# Shaping a nanobody against a DUF1292 protein

The target is a DUF1292 domain-containing protein from Bacillota, possibly a single domain of it. Its binding site combines an acidic loop with hydrophobic side chains from neighbouring strands and helices.

Target sequence: MKEDYGNDFVTIIDDEGNEFELELLDTIDYNGESYAAFLPTDMDEDDPDYGLILLNIVTDENGDELYESIDDDEKLEQVHQMFLTIFEAEADDEE

Starting nanobody: QVQLVETGGGLVQAGGSLRLSCVASGGNFRLYSVGWFRQAPGKERDFVAGIRGLGSRTYYQDSVKGRFTISRDNAKNTVYLQMNSLKPEDTAVYYCKARDLGLYGSGGAEVVWGRGTLVTVSS

Predicted starting complex, target first:
């Protein structure tokens, strides 16, 4: 292996200044909006809260990408199902 | 509902090798994280190795690093534990465990255990 192509990690800083390191799994574009799926890096996978973190990608006036929560529960579930479908379709990435 | 079946246990001499298989049925296997745990007589069930369903991350207990290798074959819904350089202290019932991947904070990720397969390492 030339280099580990593996995991992209993103640091998210909330409004209180807390840093969270997340592993980026994939991004999608849908209806003019963009979304990203992450997994937490500092949480035990046995934790009952462990799971996918889904965020909206927005671009500020400077062209910088920011991550925002998806506050609408219907939208959140819709985005969740879109990512599950994508992950199922990526079955052939096993090497 | 995911079900897990372990195979590959048996009696082996110290220094030998075994490969355990954990075959999953039901559910979307590629979304599941799978781990191997073991329980020796009179002891608690201990983590051995794990492999995540998304991405290619693997995890090992220090005592097995370099001797054991976990891998997965999503086409066969199977996770393997290749055990080399076995020692008598590796004697245990080996269990596989799977959990599906839900949304963060949902509080309800489902956990499924297999029934276990016995590995006996003679001196």
């Amino acid at each position: 292996m030339k280099e580990d192509y593996g995991n992209d990690f993103v640091t998210i800083i909330d409004d209180e200044g807390n840093e969270f390191e997340l592993e980026l799994l994939d991004t999608i574009d849908y209806n003019g909006e963009s979304y990203a799926a992450f997994l937490p890096t500092d949480m035990d996978e046995d934790d009952p809260d462990y799971g996918l973190i889904l965020l909206n990608i927005v671009t500020d006036e400077n062209g910088d990408e920011l991550y925002e929560s998806i506050d609408d529960d219907e939208k959140l579930e819709q985005v969740h199902q879109m990512f599950l479908t994508i992950f199922e379709a990526e079955a052939d990435d096993e090497e | 509902q995911v079900q897990l079946v372990e195979t590959g246990g048996g009696l082996v001499q110290a220094g030998g090798s075994l490969r355990l298989s954990c075959v999953a049925s039901g559910g979307n296997f590629r979304l599941y994280s799978v781990g191997w745990f073991r329980q020796a007589p009179g002891k608690e069930r201990d983590f051995v190795a794990g492999i995540r369903g998304l991405g290619s991350r693997t995890y090992y207990q220090d005592s097995v690093k370099g001797r054991f290798t976990i891998s997965r074959d999503n086409a066969k819904n199977t996770v393997y534990l290749q055990m080399n350089s076995l020692k008598p202290e590796d004697t245990a019932v080996y269990y596989c465990k799977a959990r599906d991947l839900g949304l963060y904070g949902s509080g309800g990720a489902e956990v499924v255990w297999g029934r276990g397969t016995l590995v006996t390492v003679s001196s």

All structures and binding outcomes here are computed predictions, and none has been measured. Numbering runs sequentially along each chain, without an antibody scheme. Each trial mutates the current lead, the best binder so far, in its binding loops (CDR1, CDR2 and CDR3).

## Trial 1

Q: Asn28 in CDR1 hydrogen-bonds to target Glu88 and rests against it. Does Asn28 to Lys leave affinity intact?

A: Yes, predicted affinity is about the same, and the current lead stays. Lysine still touches Glu88 but lacks the hydrogen bond, suggesting that this bond is dispensable.

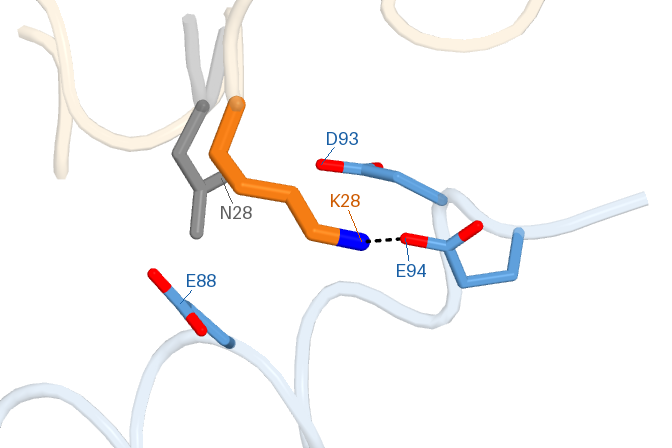
Asn28 to Lys, with the old side chain gray, the new one orange, and target Glu88, Asp93 and Glu94 blue. These views use one predicted model apiece and draw its polar contacts as dashes; some don't hold up in repeat predictions, and the text doesn't count them.

## Trial 2

Q: In CDR3, Leu103 nestles against target Leu54, Leu76 and His80, while Gly107 shares a backbone hydrogen bond with target Pro48. How do Leu103 to Val and Gly107 to Ser affect affinity?

A: They have no discernible effect on predicted affinity, and neither is kept. Valine reaches only His80, and serine just grazes Pro48. A new contact between binder Tyr104 and target Asp49 may offset these losses.

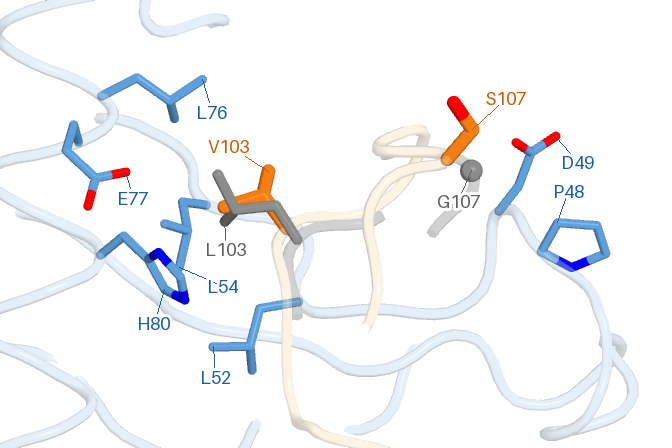
Leu103 to Val and Gly107 to Ser, with target Pro48, Leu54, Leu76 and His80.

## Trial 3

Q: Gly102 and Gly107 in CDR3 form backbone hydrogen bonds with target Leu52 and Pro48, respectively. Say we introduce Gly102 to Thr and Gly107 to Tyr: gain, loss or no real change?

A: A loss is predicted, and the pair is dropped. The variant has no reliable modelled pose, so contacts cannot explain the result or single out either mutation.

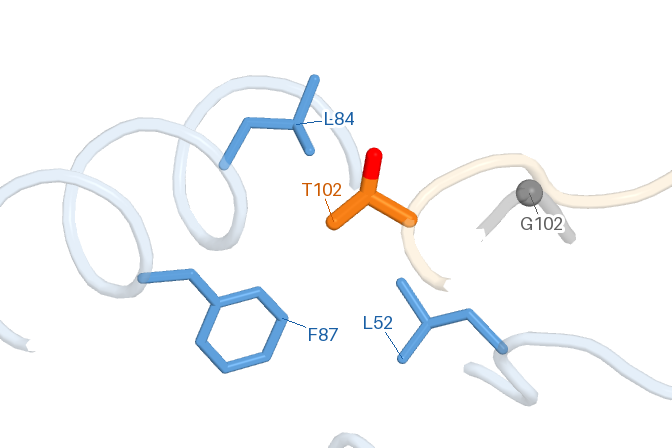
Gly102 to Thr, with target Leu52, Leu84 and Phe87.

## Trial 4

Q: Binder Gly102 pairs its backbone with that of target Leu52. After Gly102 to Pro, does binding go down?

A: No, predicted binding goes up, and this becomes the current lead. The backbone bond survives, although binder Asn28 loosens from target Glu88. Proline restricts backbone motion and may hold CDR3 in a shape suited to that pairing.

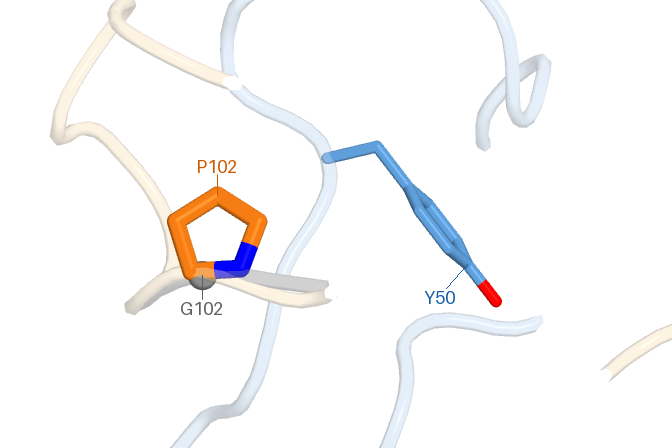
Gly102 to Pro, with target Tyr50.

## Trial 5

Q: In CDR2, Leu54 touches target Phe87, and Arg57 forms a salt bridge with target Glu23. Would Leu54 to Phe and Arg57 to Val hurt binding?

A: No real effect is predicted, and the current lead stays. Phenylalanine adds contact with target Leu25, while valine gives up the bridge and only brushes target Asp4 and Asn7. Binder Ser56 gains a hydrogen bond to target Glu94, but binder Arg30 and Tyr59 lose contacts. Gains and losses may cancel.

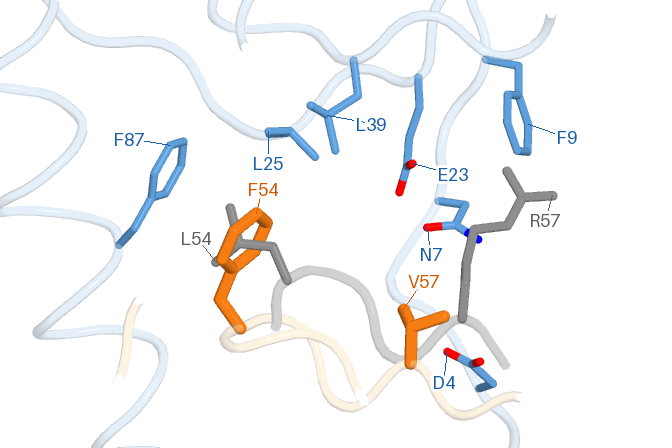
Leu54 to Phe and Arg57 to Val, with target Glu23, Leu25 and Phe87.

## Trial 6

Q: Binder Asn28 now only grazes target Glu88, and binder Leu54 leans on target Phe87. Do Asn28 to Ser and Leu54 to Ile leave affinity unchanged?

A: No, predicted affinity increases, and both are carried forward. Serine makes no lasting contact, while isoleucine spans target Leu25 and Phe87. Its branched shape may suit this hydrophobic patch, but phenylalanine reaches the same residues in trial 5, and neither mutation is tested alone.

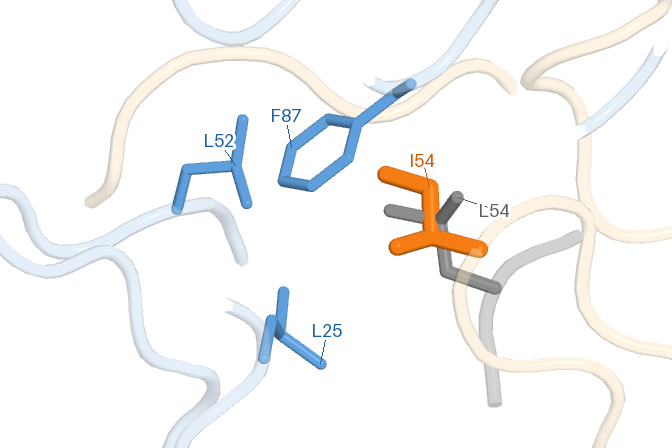
Leu54 to Ile, with target Leu25, Leu52 and Phe87.

## Trial 7

Q: Binder Ser28 has no stable partner, while Leu101 in CDR3 lies against target Leu39, Tyr50, Gly51 and Leu52. What do Ser28 to Lys and Leu101 to Ile do to affinity?

A: Computed affinity increases, and both join the current lead. Lysine finds no stable partner either, and isoleucine retains only Gly51. These sparser contacts do not explain the gain.

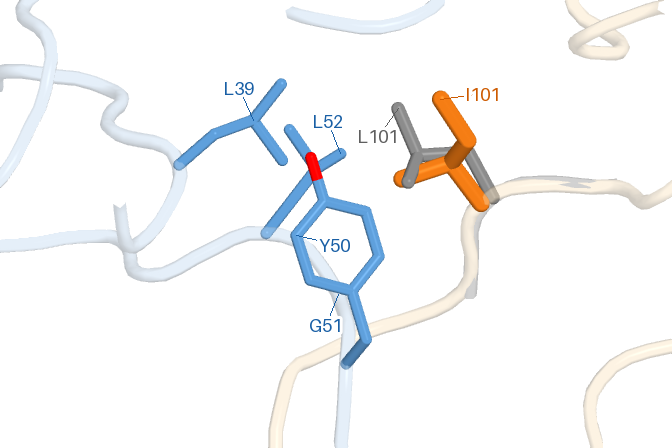
Leu101 to Ile, with target Leu39, Tyr50, Gly51 and Leu52.

## Trial 8

Q: Tyr59 in CDR2 hydrogen-bonds to target Glu45. Arg99 in CDR3 bonds to the backbone of target Glu45, Asp47 and Tyr50, and rests on Tyr50. Say we make Tyr59 to Ser and Arg99 to Ser: gain, loss or no real change?

A: A predicted loss, so neither is kept. Both serines lack steady contacts, and binder Asn74 loses its bond to target Ala91. Serine is probably too short to grip the acidic loop as the long, positive arginine does, though losing tyrosine may also matter.

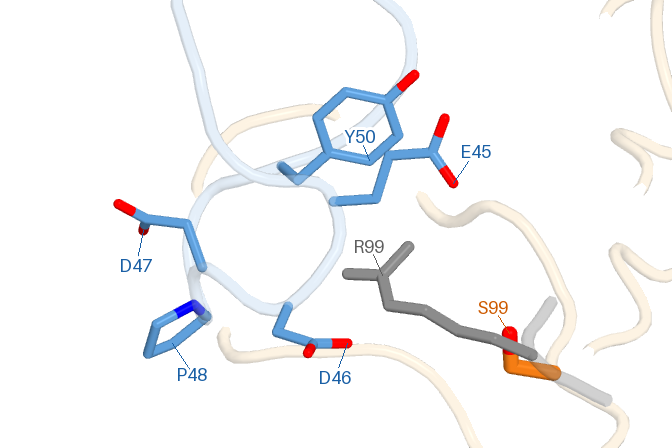
Arg99 to Ser, with target Glu45, Asp47 and Tyr50.

## Trial 9

Q: Binder Leu103 sits against target Leu54, Leu76 and His80. After Leu103 to Phe, does binding go down?

A: Yes, predicted binding falls sharply, and leucine stays. Phenylalanine touches the same residues, so the partners alone do not explain the fall. Since the smaller valine is tolerated in trial 2, this space may be too tight for a rigid ring.

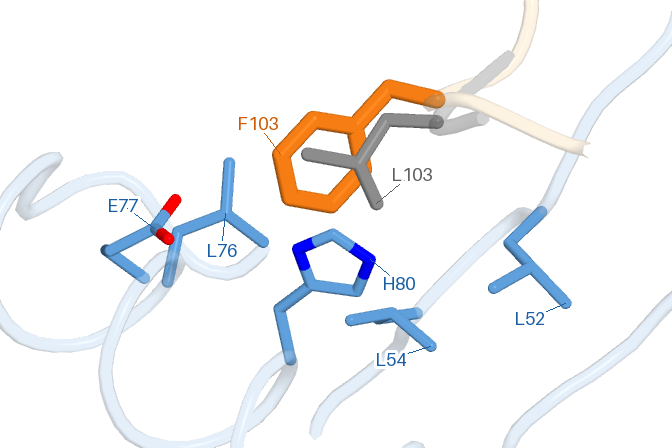
Leu103 to Phe, with target Leu54, Leu76 and His80.

## Trial 10

Q: Ser33 in CDR1 lightly touches target Glu45, and Ser56 in CDR2 hydrogen-bonds to target Glu94. Would Ser33 to Asn and Ser56 to Gln hurt binding?

A: No, the pair is predicted to help and enters the current lead. Asparagine skims target Glu45 and Tyr50, while glutamine has no lasting contact. The benefit may be indirect: binder Arg30 gains a salt bridge with target Glu88, and binder Ile101 settles against Tyr50.

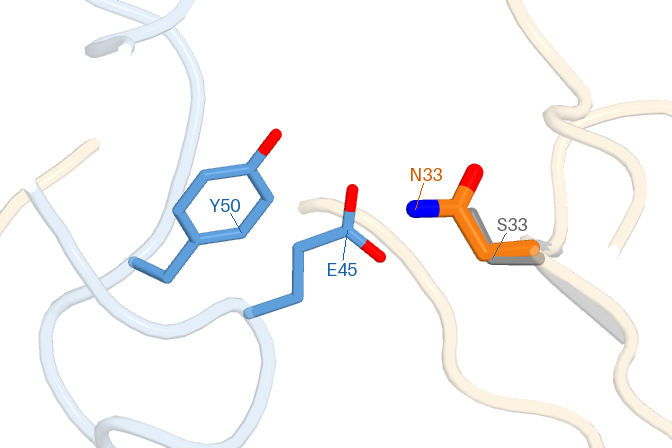
Ser33 to Asn, with target Glu45 and Tyr50.

## Trial 11

Q: Binder Asn33 just brushes target Glu45 and Tyr50. Does Asn33 to Asp leave affinity intact?

A: No, predicted affinity drops steeply, and asparagine stays. Aspartate is similar in size but puts a negative charge beside Glu45, making repulsion the likely cause. Binder Ile101 also loses contact with target Tyr50 and Gly51, and the salt bridge to target Glu88 passes from binder Arg30 to Lys28.

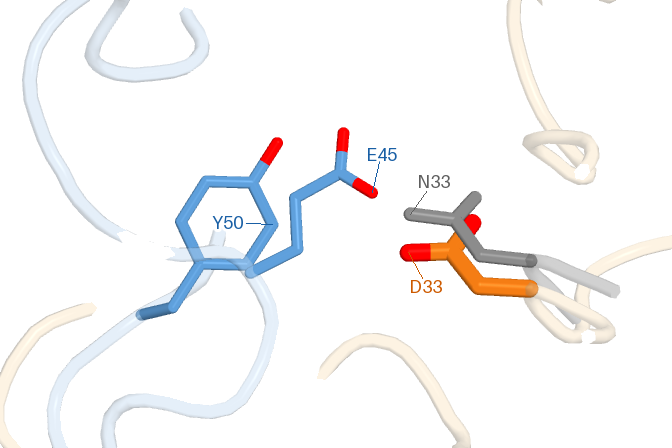
Asn33 to Asp, with target Glu45 and Tyr50.

## Trial 12

Q: Binder Ile54 spans target Leu25 and Phe87. Tyr104 in CDR3 touches target Met43, Asp49, Gly51 and Ile53, and pairs its backbone with Leu52. How do Ile54 to Met and Tyr104 to Thr affect affinity?

A: Modelled affinity decreases, and both are discarded. Methionine misses Leu25. Threonine keeps the backbone pairing and hydrogen-bonds to Asp49, but no longer lies against it or Met43, and binder Gly105 loses its own bond to Asp49. Reduced packing at either mutated position could be responsible.

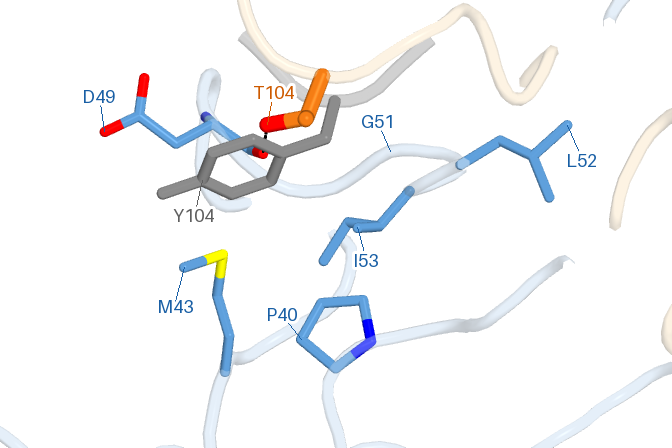
Tyr104 to Thr, with target Met43, Asp49, Gly51 and Ile53.

## Trial 13

Q: Binder Asn33 grazes target Glu45 and Tyr50, and binder Ile54 contacts target Leu25 and Phe87. Say we combine Asn33 to Pro and Ile54 to Leu: gain, loss or no real change?

A: A large predicted loss, so the current lead stands. No dependable pose emerges to explain it. Earlier designs accommodate leucine, so distortion of CDR1 by proline is plausible but unproven.

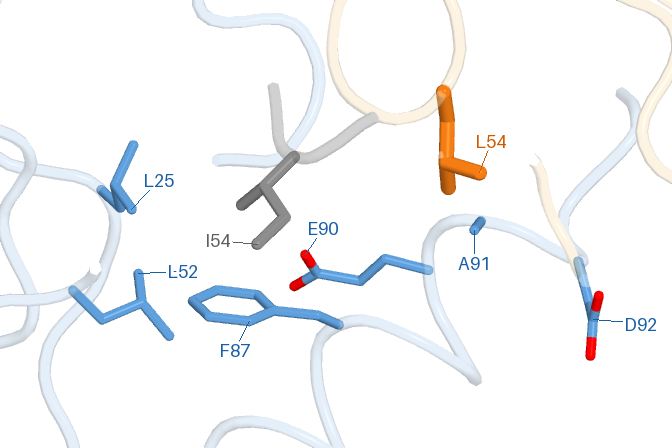
Ile54 to Leu, laid onto the earlier design's pose, with target Leu25, Leu52 and Phe87.

## Trial 14

Q: Binder Asn33 makes only glancing contact with target Glu45 and Tyr50. After Asn33 to Lys, does binding go down?

A: Yes, predicted binding goes down, and lysine is not kept. It forms a salt bridge with Glu45, but binder Ile101 and Arg30 lose packing against target Tyr50 and Asp92, respectively. Accommodating the longer side chain may cost more than the attraction repays.

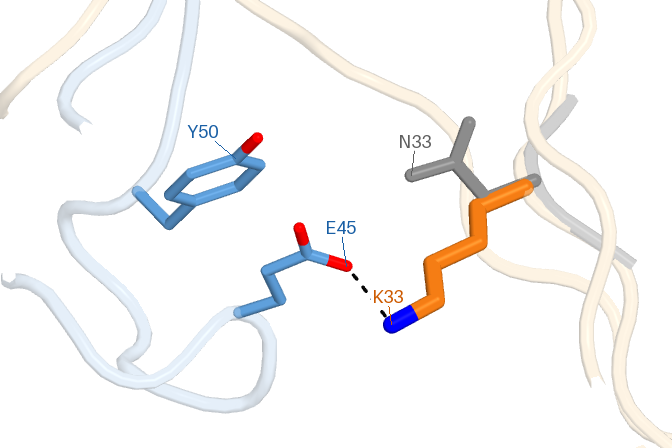
Asn33 to Lys, with target Glu45 and Tyr50.

## Trial 15

Q: Gly55 in CDR2 has no regular target partner. Binder Tyr104 covers target Met43, Asp49, Gly51 and Ile53, with a backbone bond to Leu52. Would Gly55 to Trp and Tyr104 to His hurt binding?

A: Yes, they are predicted to hurt badly, and both are dropped. Tryptophan reaches target Leu25, and histidine keeps most contacts, trading packing against Asp49 for a hydrogen bond. This hardly explains the loss, though glycine's flexibility or tyrosine's larger ring may matter.

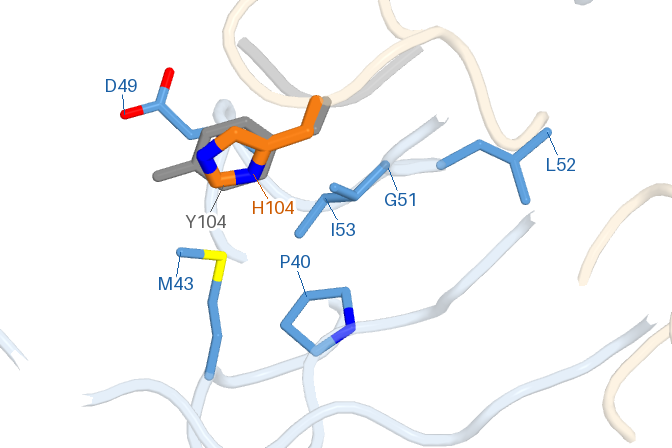
Tyr104 to His, with target Met43, Asp49, Gly51 and Ile53.

## Trial 16

Q: Binder Ile54 rests on target Leu25 and Phe87. Does Ile54 to Thr leave affinity intact?

A: No, predicted affinity drops sharply, and isoleucine stays. Threonine keeps Phe87 but loses Leu25. Binder Arg30 and Ile101 also shed contacts, although binder Leu31 picks up target Leu84. Threonine branches like isoleucine but is probably too small and polar for this patch.

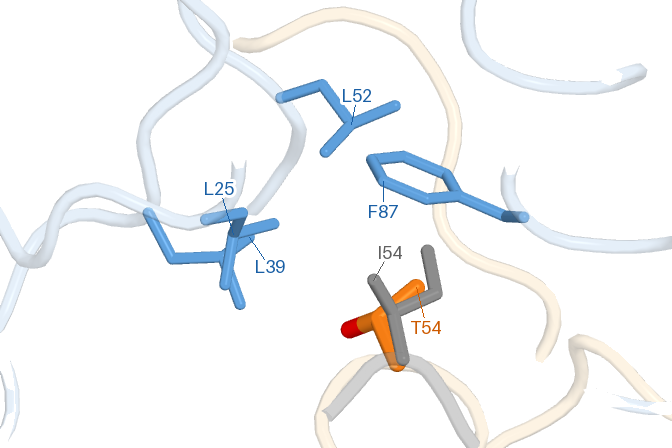
Ile54 to Thr, with target Leu25, Leu39, Leu52 and Phe87.

## What this target wants

The best design comes from trial 10 and is predicted to bind far better than the start, with a confidently modelled interface. Its new residues are Lys28, Asn33, Ile54, Gln56, Ile101 and Pro102.

Final nanobody: QVQLVETGGGLVQAGGSLRLSCVASGGKFRLYNVGWFRQAPGKERDFVAGIRGIGQRTYYQDSVKGRFTISRDNAKNTVYLQMNSLKPEDTAVYYCKARDIPLYGSGGAEVVWGRGTLVTVSS

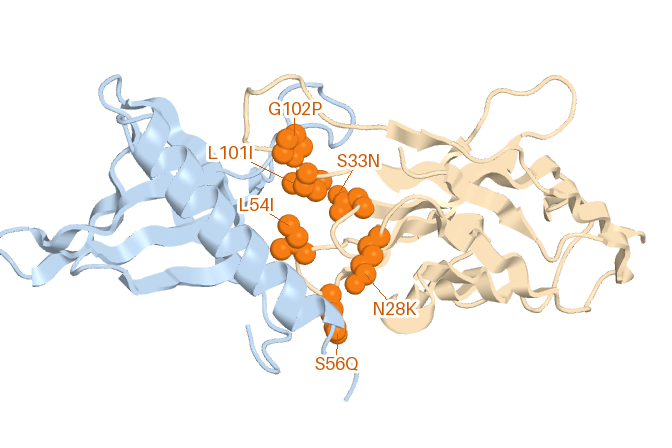
The final complex, with the target pale blue, the binder pale orange and the mutated side chains as orange spheres.

The predictions favor a CDR3 that pairs its backbone with the target: binder Pro102 and Tyr104 with target Leu52, and binder Gly105 with target Asp49. They favor hydrophobic packing from medium-sized aliphatic side chains at binder positions 54, 101 and 103, supported by Leu31 and the ring of Tyr104.

Around this core, positive side chains meet the acidic surface. Binder Arg30 pairs with target Glu88 and Asp92, binder Arg52 and Arg57 with target Glu23, and binder Lys97 with target Asp46, while binder Arg99 holds the acidic loop's backbone. Binder position 33, however, fares best with a compact, neutral, polar residue.

The predictions argue against either charge at binder position 33, a small polar residue at 54 and a bulky ring at 103. Shortening Arg99 or replacing Tyr104 also looks unfavorable, though that evidence comes only from paired mutations.